# Reading a Nanobody Interface on a RelE/ParE-Family Toxin

The surface covered here belongs to a RelE/ParE-family toxin from Spirochaetota, the toxic half of a type II toxin-antitoxin system. It combines two characters: a greasy patch of aromatic side chains, and a rim rich in lysine and arginine. The binder is a nanobody, which reaches this surface mainly through its three variable loops, CDR1, CDR2 and CDR3. Every structure and every verdict on binding below was computed, not measured at the bench.

Target toxin: MDILYSEKAVKSMKKIAKGDKKSAQKIIEAIENYANNPNGAFDIKALKGNFGFFKRIRVGNYRIIFDENINVINIYDIKHRQEIYND

Starting nanobody: QVQLVESGGGVVQPGRSLRLSCAASGSTDDILVMGWYRQAPGKQRELVASIPVFPGPTNYADSVKGRFTISRDNSKNTMYLQMNSLKPEDTAVYYCYALVLGTGSDGDPEVYDYWGQGTQVTVSS

The predicted pose of the binder on its target:
Amino acid sequence: MDILYSEKAVKSMKKIAKGDKKSAQKIIEAIENYANNPNGAFDIKALKGNFGFFKRIRVGNYRIIFDENINVINIYDIKHRQEIYND
Amino acid sequence: QVQLVESGGGVVQPGRSLRLSCAASGSTDDILVMGWYRQAPGKQRELVASIPVFPGPTNYADSVKGRFTISRDNSKNTMYLQMNSLKPEDTAVYYCYALVLGTGSDGDPEVYDYWGQGTQVTVSS
């Protein structure tokens, strides 16, 4: 599958690469591995709304937000998991 | 949070044109898709057209293909629907819609639907 990155996804990856280079490398590897074999072992969750078939892949503390068509994966953003406080 | 405000509705004769606008404000950087839905009296709300913020294909309902054109102006956070060759069957309230990326209660990403208040389009002879 071909991989397309939104402007926002590129900006997010640049920020991550500056502050957390190891995670940036793992995110790139996960995206490329998914594009080569989407049936592999990935932590995927569908994001449900009134429109679209958006999904996220979990990679450590990050979430890759994407959708896909035949032969193309579209990367919309990469988000850091927000820390939550437990009792 | 995203706020959507529609304008451009009205009453026109068949065969005429209207242009709808939807201004988005608030957390507009997290919008994934925008679109227009419509609801005629006694009918379910239906998708008319959608446009992704990512470079990709626009989508249209079969009933409006070739007559309606959706577009966006990113510099103004405004979406448009050019409605040509209007028919009485196009009479409806038209709603601006946005699908927005957010954070769920568990800190994982979720998507949220945002709607405008709607603008009436009436096509009658």

Residues are numbered sequentially along each chain. On the target, Phe51, Phe54 and Tyr76 formed much of the greasy patch, while Lys8, Lys45, Arg56, Arg63 and Lys79 supplied positive charge. In the starting nanobody, Leu32 (CDR1) and Phe54 (CDR2) lay against the patch. Asp30 (CDR1) and Asp108 (CDR3) formed salt bridges with the basic residues, and Asp113 (CDR3) hydrogen-bonded to target Asn50.

Each mutant was compared with the parent, the best design so far, and replaced it only if it ranked higher.

## 1. D29E/P52L/F54L/D113Y

This mutant combined D29E in CDR1, P52L and F54L in CDR2, and D113Y in CDR3. By the model it was less likely to bind, so the starting design remained the parent. Leu54 lost the parent's contacts with target Leu4 and Tyr5, and Glu29 lost the backbone hydrogen bond to Lys8. Tyr113 touched Phe51 but gave up the hydrogen bonds to Asn50. Those polar losses may have mattered, but four mutations together cannot be ranked.

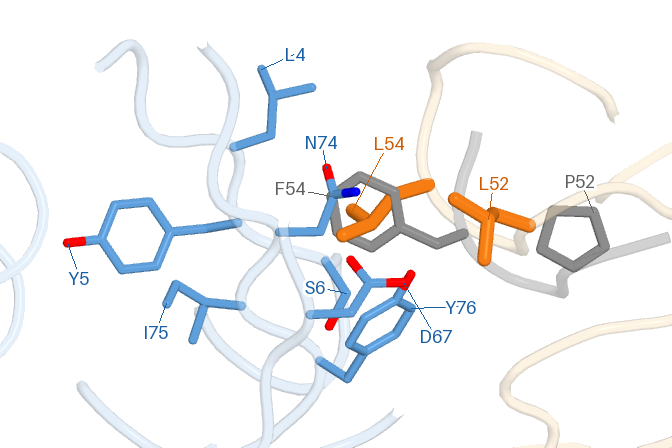
Binder mutations F54L and P52L near target Leu4, Tyr5, Asp67 and Tyr76, with the old side chains gray, the new ones orange and the target's residues blue. In every panel, a dashed line is a polar contact in that particular model; the text counts only contacts that most of the models share.

## 2. L32A

A single CDR1 mutation, L32A, made the mutant less likely to bind, by the model, and the parent was kept. Leu32 had rested on target Phe54 and Tyr76, and Ala32 still touched both. The contact list therefore explains little by itself. Probably the smaller side chain simply buried less greasy surface against the two aromatic rings.

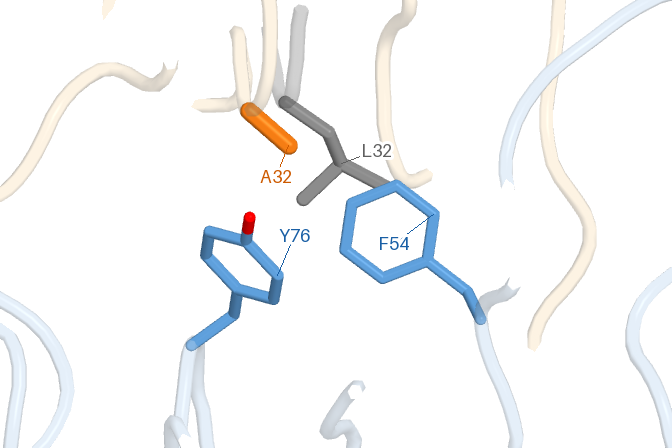
Binder mutation L32A beside target Phe54 and Tyr76.

## 3. F54I

The next mutation was F54I, alone in CDR2. Computed binding stayed about level, and the parent was not replaced. Phe54 of the binder had touched target Leu4, Tyr5, Ser6, Asn74 and Tyr76; Ile54 kept only the last three. A medium-sized hydrophobic side chain was apparently enough here, even without the aromatic ring.

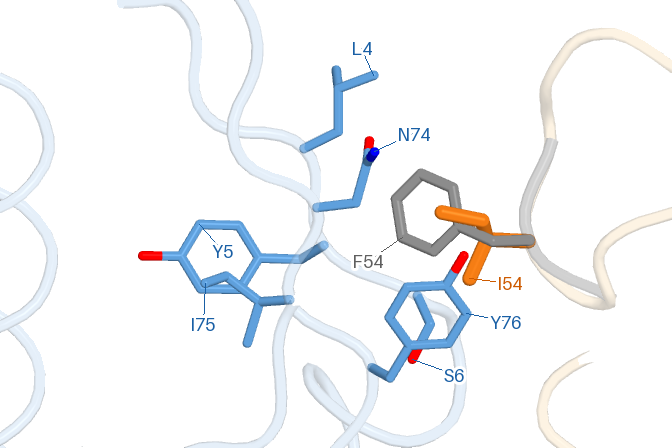
Binder mutation F54I facing target Leu4, Tyr5, Ser6, Asn74 and Tyr76.

## 4. L99F/G107S

Two CDR3 mutations, L99F and G107S, left predicted binding roughly unchanged, and the parent stayed in place. Phe99 kept Leu99's contact with target Phe54 and added Phe53. Ser107 gained a backbone hydrogen bond to Arg63 and a side-chain one to Tyr85. Meanwhile the binder's Val33, Ser50 and Tyr97 all lost touch with target Phe51. Perhaps these gains and losses offset each other.

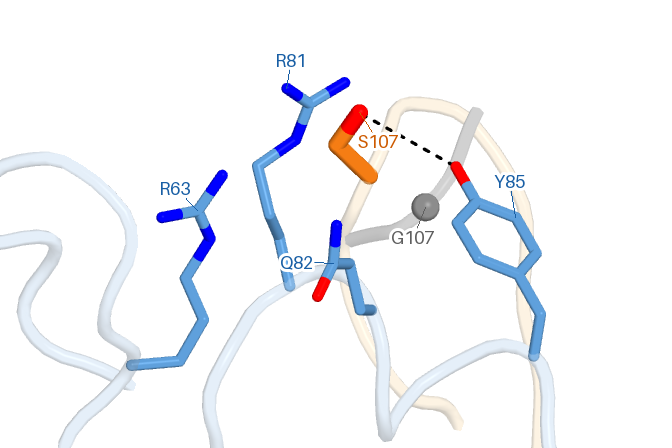
Binder mutation G107S near target Arg63, Arg81, Gln82 and Tyr85.

## 5. F54E/D106L/G107A/P109R

This mutant carried F54E in CDR2 with D106L, G107A and P109R in CDR3. Computed binding went down, and the parent was retained. The whole binder shifted on the target. Glu54 now met Ser6, Lys8 and Tyr76, while Arg109 only grazed Arg63, where Pro109 had rested on Arg56, Arg63 and Ile65. Placing a positive side chain beside target arginines was probably unfavorable, though the other mutations may have contributed.

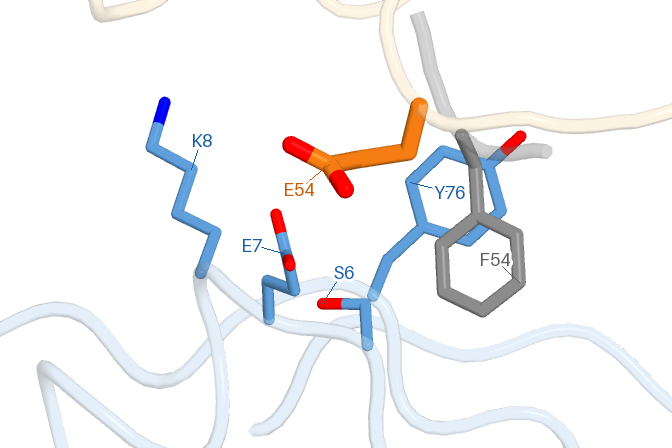
Binder mutation F54E near target Ser6, Glu7, Lys8 and Tyr76, with the old binder laid onto the new pose.

## 6. F54N/L101R

Here F54N in CDR2 was paired with L101R in CDR3. The model judged the mutant less likely to bind, leaving the parent as it was. Asn54 touched only Ser6 of the five target residues Phe54 had reached. Arg101 formed a salt bridge with Asp77 but sat near the like-charged Lys8, and Asp30 lost its salt bridge with Lys79. One plausible reason is that small, polar Asn replaced little of the greasy contact Phe had made; the pair was not separated.

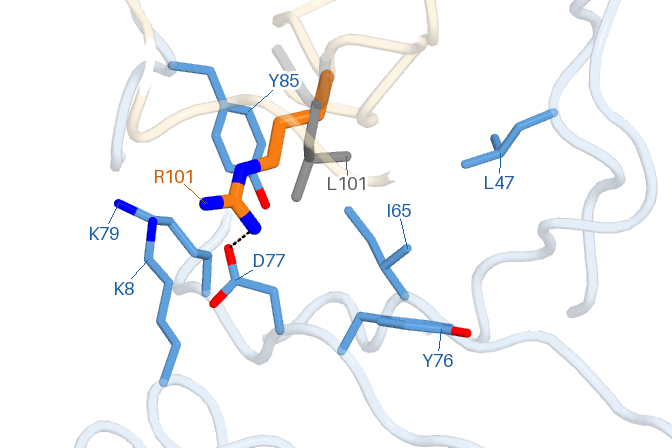
Binder mutation L101R among target Lys8, Ile65, Tyr76, Asp77 and Lys79.

## 7. D106F

With D106F, a lone change in CDR3, the mutant was about as likely to bind as the parent, by the model, and was not carried forward. Asp106 had come only marginally close to target Lys45, and Phe106 came just as marginally close to Arg81. With so little contact to lose or gain, the swap probably had little to act on, despite the large change in chemistry.

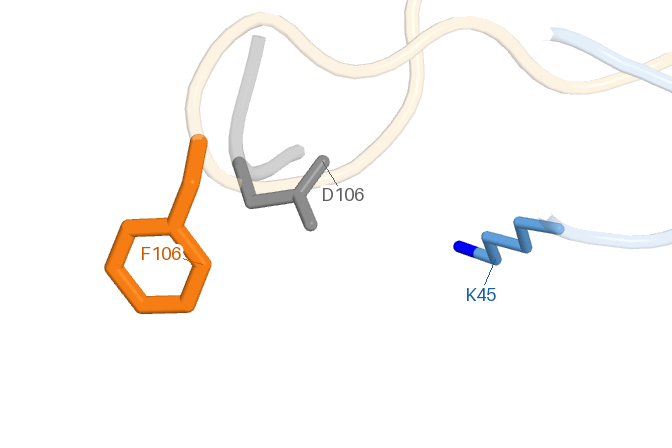
Binder mutation D106F near target Lys45.

## 8. D29N/D113G

D29N in CDR1 and D113G in CDR3 were tried together. Predicted binding fell, and the parent stood. Asn29 preserved the backbone hydrogen bond to target Lys8. Gly113, by contrast, had no steady contact with the target, so both of Asp113's hydrogen bonds to Asn50 disappeared. Glycine has no side chain to make them, which likely contributed to the drop, although the mutations were not tested apart.

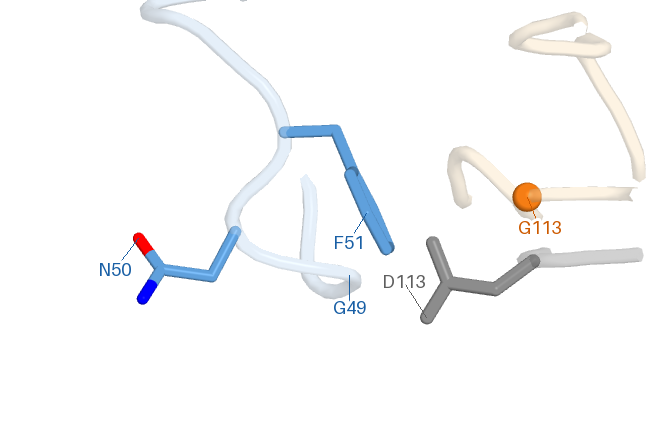
Binder mutation D113G near target Gly49, Asn50 and Phe51.

## 9. F54Y/G107I/D108I/V111T

F54Y in CDR2 joined three CDR3 mutations, G107I, D108I and V111T. By the model this mutant was far less likely to bind, and the parent was kept. The prediction settled on no reliable placement, so there were no new contacts to interpret. In the parent, Asp108 had formed salt bridges with target Lys45, Arg56 and Arg63. Uncharged Ile could not do so, a possible factor among four.

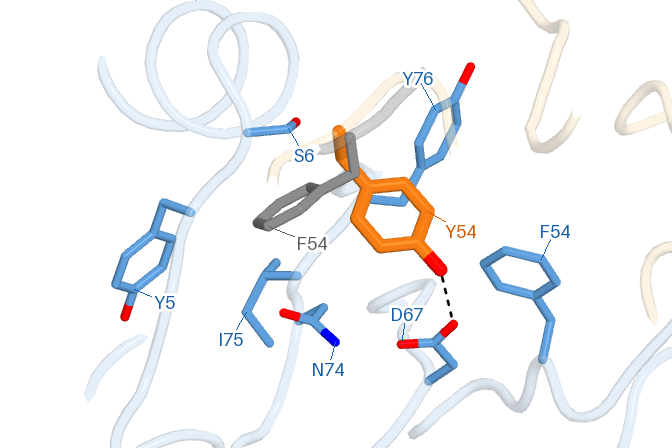
Binder mutation F54Y near target Tyr5, Ser6, Phe54, Asn74 and Tyr76.

## 10. D29Q/D30Y/L32F/L101N

Three CDR1 mutations, D29Q, D30Y and L32F, were combined with L101N in CDR3. Computed binding dropped sharply, and the parent did not change. Again no dependable pose emerged, so the new side chains cannot be assigned contacts. Asp30 had been bridging target Lys8 and Lys79, and Tyr carries no charge to replace it. That may be part of the story, but the group hides each mutation's share.

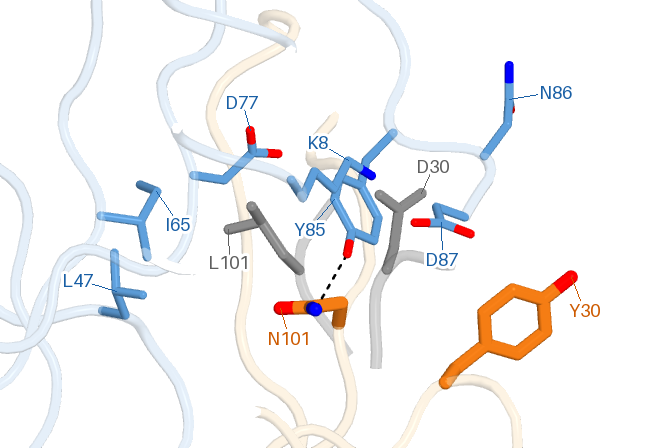
Binder mutations L101N and D30Y near target Lys8, Ile65, Asp77 and Asp87.

## 11. D108M

This mutant changed one CDR3 residue, D108M. It was far less likely to bind, by the model, and the parent remained. Asp108's salt bridges with target Lys45, Arg56 and Arg63 were gone; Met108 only lay against Arg63, and neighboring Pro109 lost Arg56. Because the mutation stood alone, the fall belongs to it. The likely reason is the loss of a negative charge amid three basic residues.

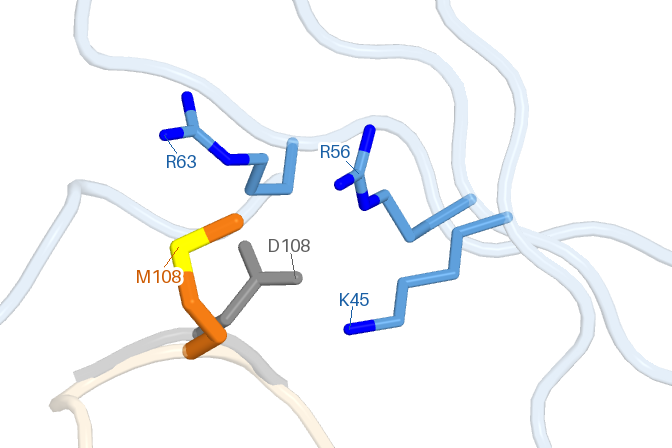
Binder mutation D108M among target Lys45, Arg56 and Arg63.

## 12. P52L

P52L, previously seen in a group, was now tested alone in CDR2. Computed binding went up, and this mutant became the new parent. Pro52 had made only a glancing approach to target Tyr76, whereas Leu52 rested on Phe53 and Phe54. Pro55 also gained contact with Asn74, while Asp113 lost one of its hydrogen bonds to Asn50. The extra hydrophobic contact with two aromatic rings probably outweighed that loss.

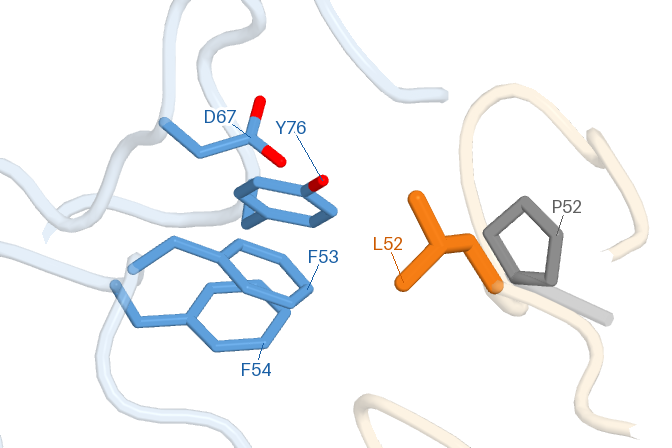
Binder mutation P52L near target Phe53, Phe54, Asp67 and Tyr76.

## 13. L32F/P55G/G107D/V111I

On the Leu52 parent, this mutant added L32F in CDR1, P55G in CDR2, and G107D and V111I in CDR3. The model made it far less likely to bind, so the parent held. Phe32 still met target Phe54 and Tyr76, but the binder shifted, and its Val33, Leu47 and Ser50 lost Phe51. The bulkier Phe32 and Ile111 may have fitted poorly, though the contacts do not single out a culprit.

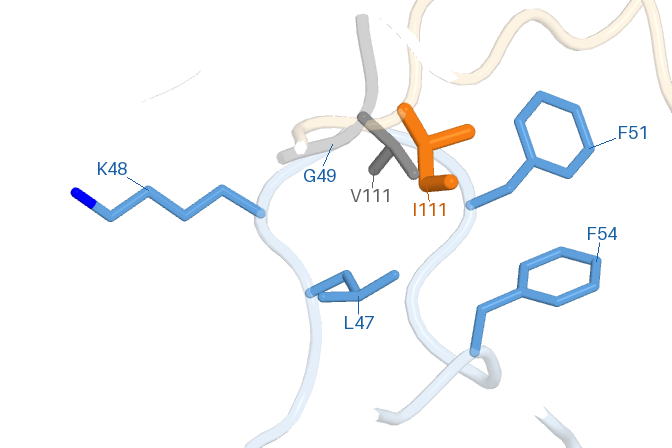
Binder mutation V111I near target Leu47, Lys48, Phe51 and Phe54.

## 14. L99Y/V111A

Two CDR3 mutations, L99Y and V111A, came next. By the model the mutant was more likely to bind, and it became the parent. Leu99 had touched only target Phe54. Tyr99 also reached Lys48, Gly49 and Phe51, and its side chain hydrogen-bonded to the backbone of Lys48 and Phe51. Ala111 kept Leu47 but released Lys48. Tyrosine's mix of ring and hydroxyl plausibly suited this site, but the pair shares the credit.

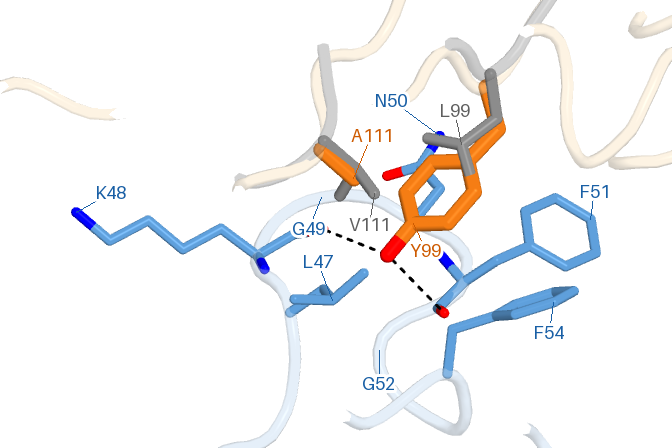
Binder mutations L99Y and V111A near target Leu47, Lys48, Gly49, Phe51 and Phe54.

## 15. L52K

L52K altered the CDR2 position that had changed earlier. Predicted binding was about the same, so the parent kept Leu52. Lys52 gave up target Phe54, rested on Phe53 and formed a salt bridge with Asp67. Asp108 also gained a salt bridge with Arg81. Most likely the new charge pairing roughly paid for the lost greasy contact.

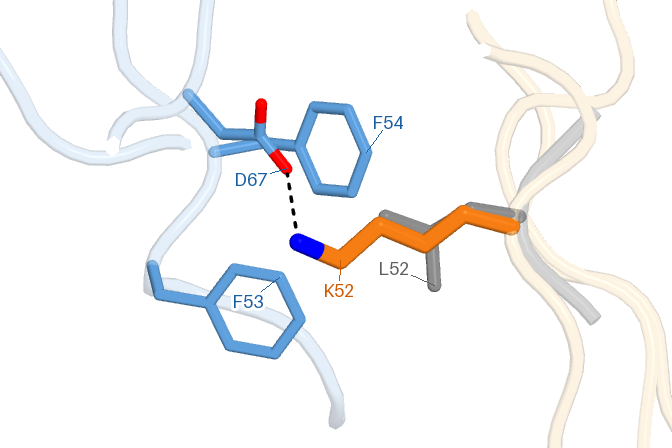
Binder mutation L52K near target Phe53, Phe54 and Asp67.

## 16. L52K/P55G/S105P/P109V

L52K returned, now with P55G in CDR2 and S105P and P109V in CDR3. Computed binding rose, and all four mutations passed into the new parent. Lys52 again paired with target Asp67. Val109 held Arg63 and Ile65 and added Arg56 and Lys79, while Leu32 gained Ile65 and Val53 gained Tyr76. The broader contact of Val109 may have helped; since L52K alone had been neutral, the gain needed at least one of its companions.

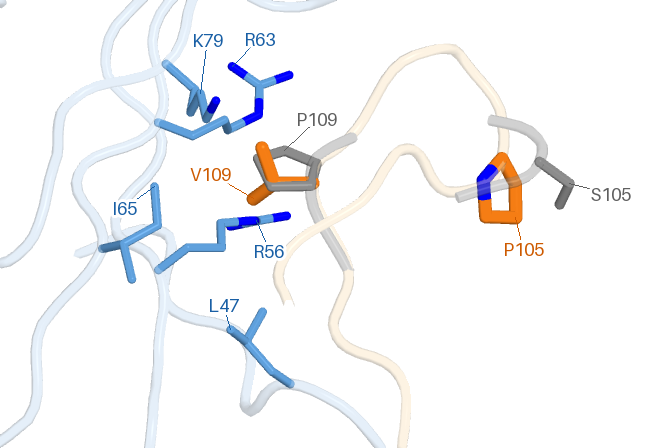
Binder mutations P109V and S105P near target Arg56, Arg63, Ile65 and Lys79.

## 17. L32H/V53F/G55Q/D113M

This mutant held L32H in CDR1, V53F and G55Q in CDR2, and D113M in CDR3. It was less likely to bind, by the model, and the parent was retained. The binder shifted: His32 lost target Ile65, and Phe53 lost all steady contact. Gln55 gained Leu4 and a backbone hydrogen bond to Tyr76, but Met113 could not replace Asp113's hydrogen bond to Asn50. Swapping greasy Leu32 for polar His may also have hurt; the group leaves this open.

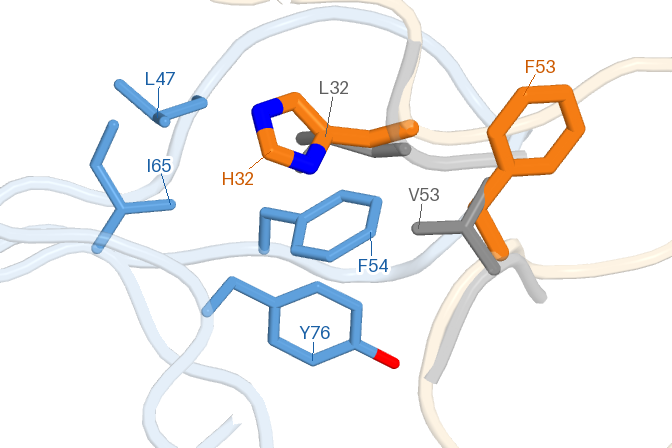
Binder mutations L32H and V53F near target Leu47, Phe54, Ile65 and Tyr76.

## 18. S50Y/Y97L

S50Y in CDR2 was joined by Y97L in CDR3. Computed binding barely moved, and the parent was left unchanged. Tyr50 kept target Phe51 and added Phe53, while Leu97 held the same Asn50 and Phe51 contacts as Tyr97. Lys52 moved from Phe53 to Phe54. Both new side chains could still offer hydrophobic surface to Phe51, which may be why the pair was tolerated.

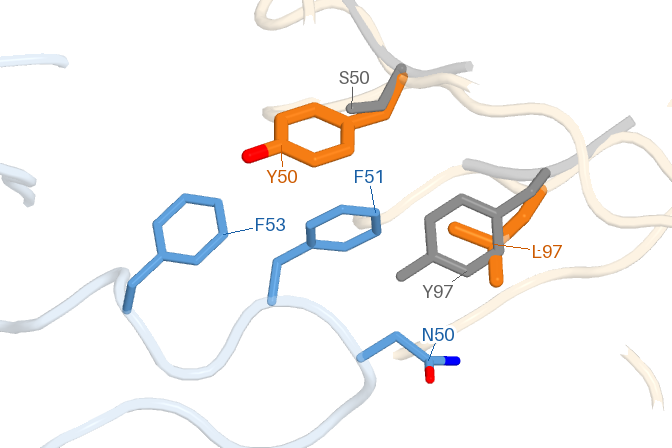
Binder mutations Y97L and S50Y near target Asn50, Phe51 and Phe53.

## 19. L32W

The mutation L32W changed CDR1 alone. By the model, binding became far less likely, and the parent was not replaced. Trp32 kept target Phe54, Ile65 and Tyr76 and even added Asp77. However, Asp29 lost its backbone hydrogen bond to Lys8, and Asp30 lost its salt bridge with the same lysine. The much larger side chain probably disturbed its neighbors in the loop.

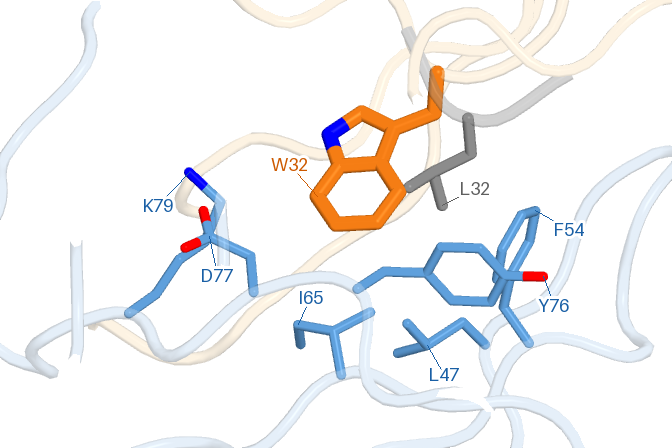
Binder mutation L32W near target Phe54, Ile65, Tyr76, Asp77 and Lys79.

## The final design

The best design was the mutant from section 16. It differed from the start by P52K/P55G/L99Y/S105P/P109V/V111A and was, by the model, far more likely to bind.

Final nanobody: QVQLVESGGGVVQPGRSLRLSCAASGSTDDILVMGWYRQAPGKQRELVASIKVFGGPTNYADSVKGRFTISRDNSKNTMYLQMNSLKPEDTAVYYCYAYVLGTGPDGDVEAYDYWGQGTQVTVSS

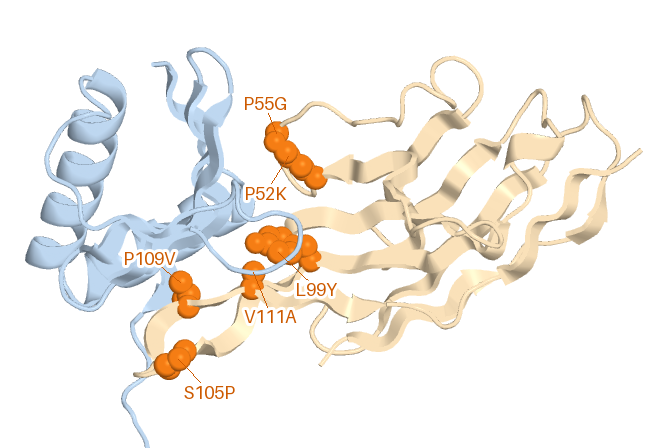
The whole final complex, with the target pale blue, the binder pale orange, and the side chains that differ from the start shown as orange spheres.

## What this target wants from a binder

The predictions favor a binder that matches both characters of the surface. Against the toxin's basic residues, position 108 needs a negative charge: D108M alone was severely damaging. Asp30 appears to play a similar role toward Lys8 and Lys79, though it was replaced only within a group.

Against the greasy patch, position 32 favors Leu. Ala was worse and Trp far worse, each on its own, while Phe and His appeared only in losing groups. Position 54 accepts Phe or Ile; Glu and Asn were found only in weaker combinations, so polar replacements there look risky but unproven.

Position 52 rewards reach: Leu beat Pro, and Lys matched Leu by pairing with Asp67. Tyr99 with Ala111 improved on Leu99 with Val111, and Val109 arrived in a winning group, but none of these was isolated. Asp113 is best kept for its hydrogen bonding to Asn50, since Tyr, Gly and Met all came in losing groups. Position 106, at the margin, tolerated Phe.

The predictions advise against removing the acid at 108, resizing Leu32, or placing positive charge beside Arg56 and Arg63, with the last resting on a single grouped mutant.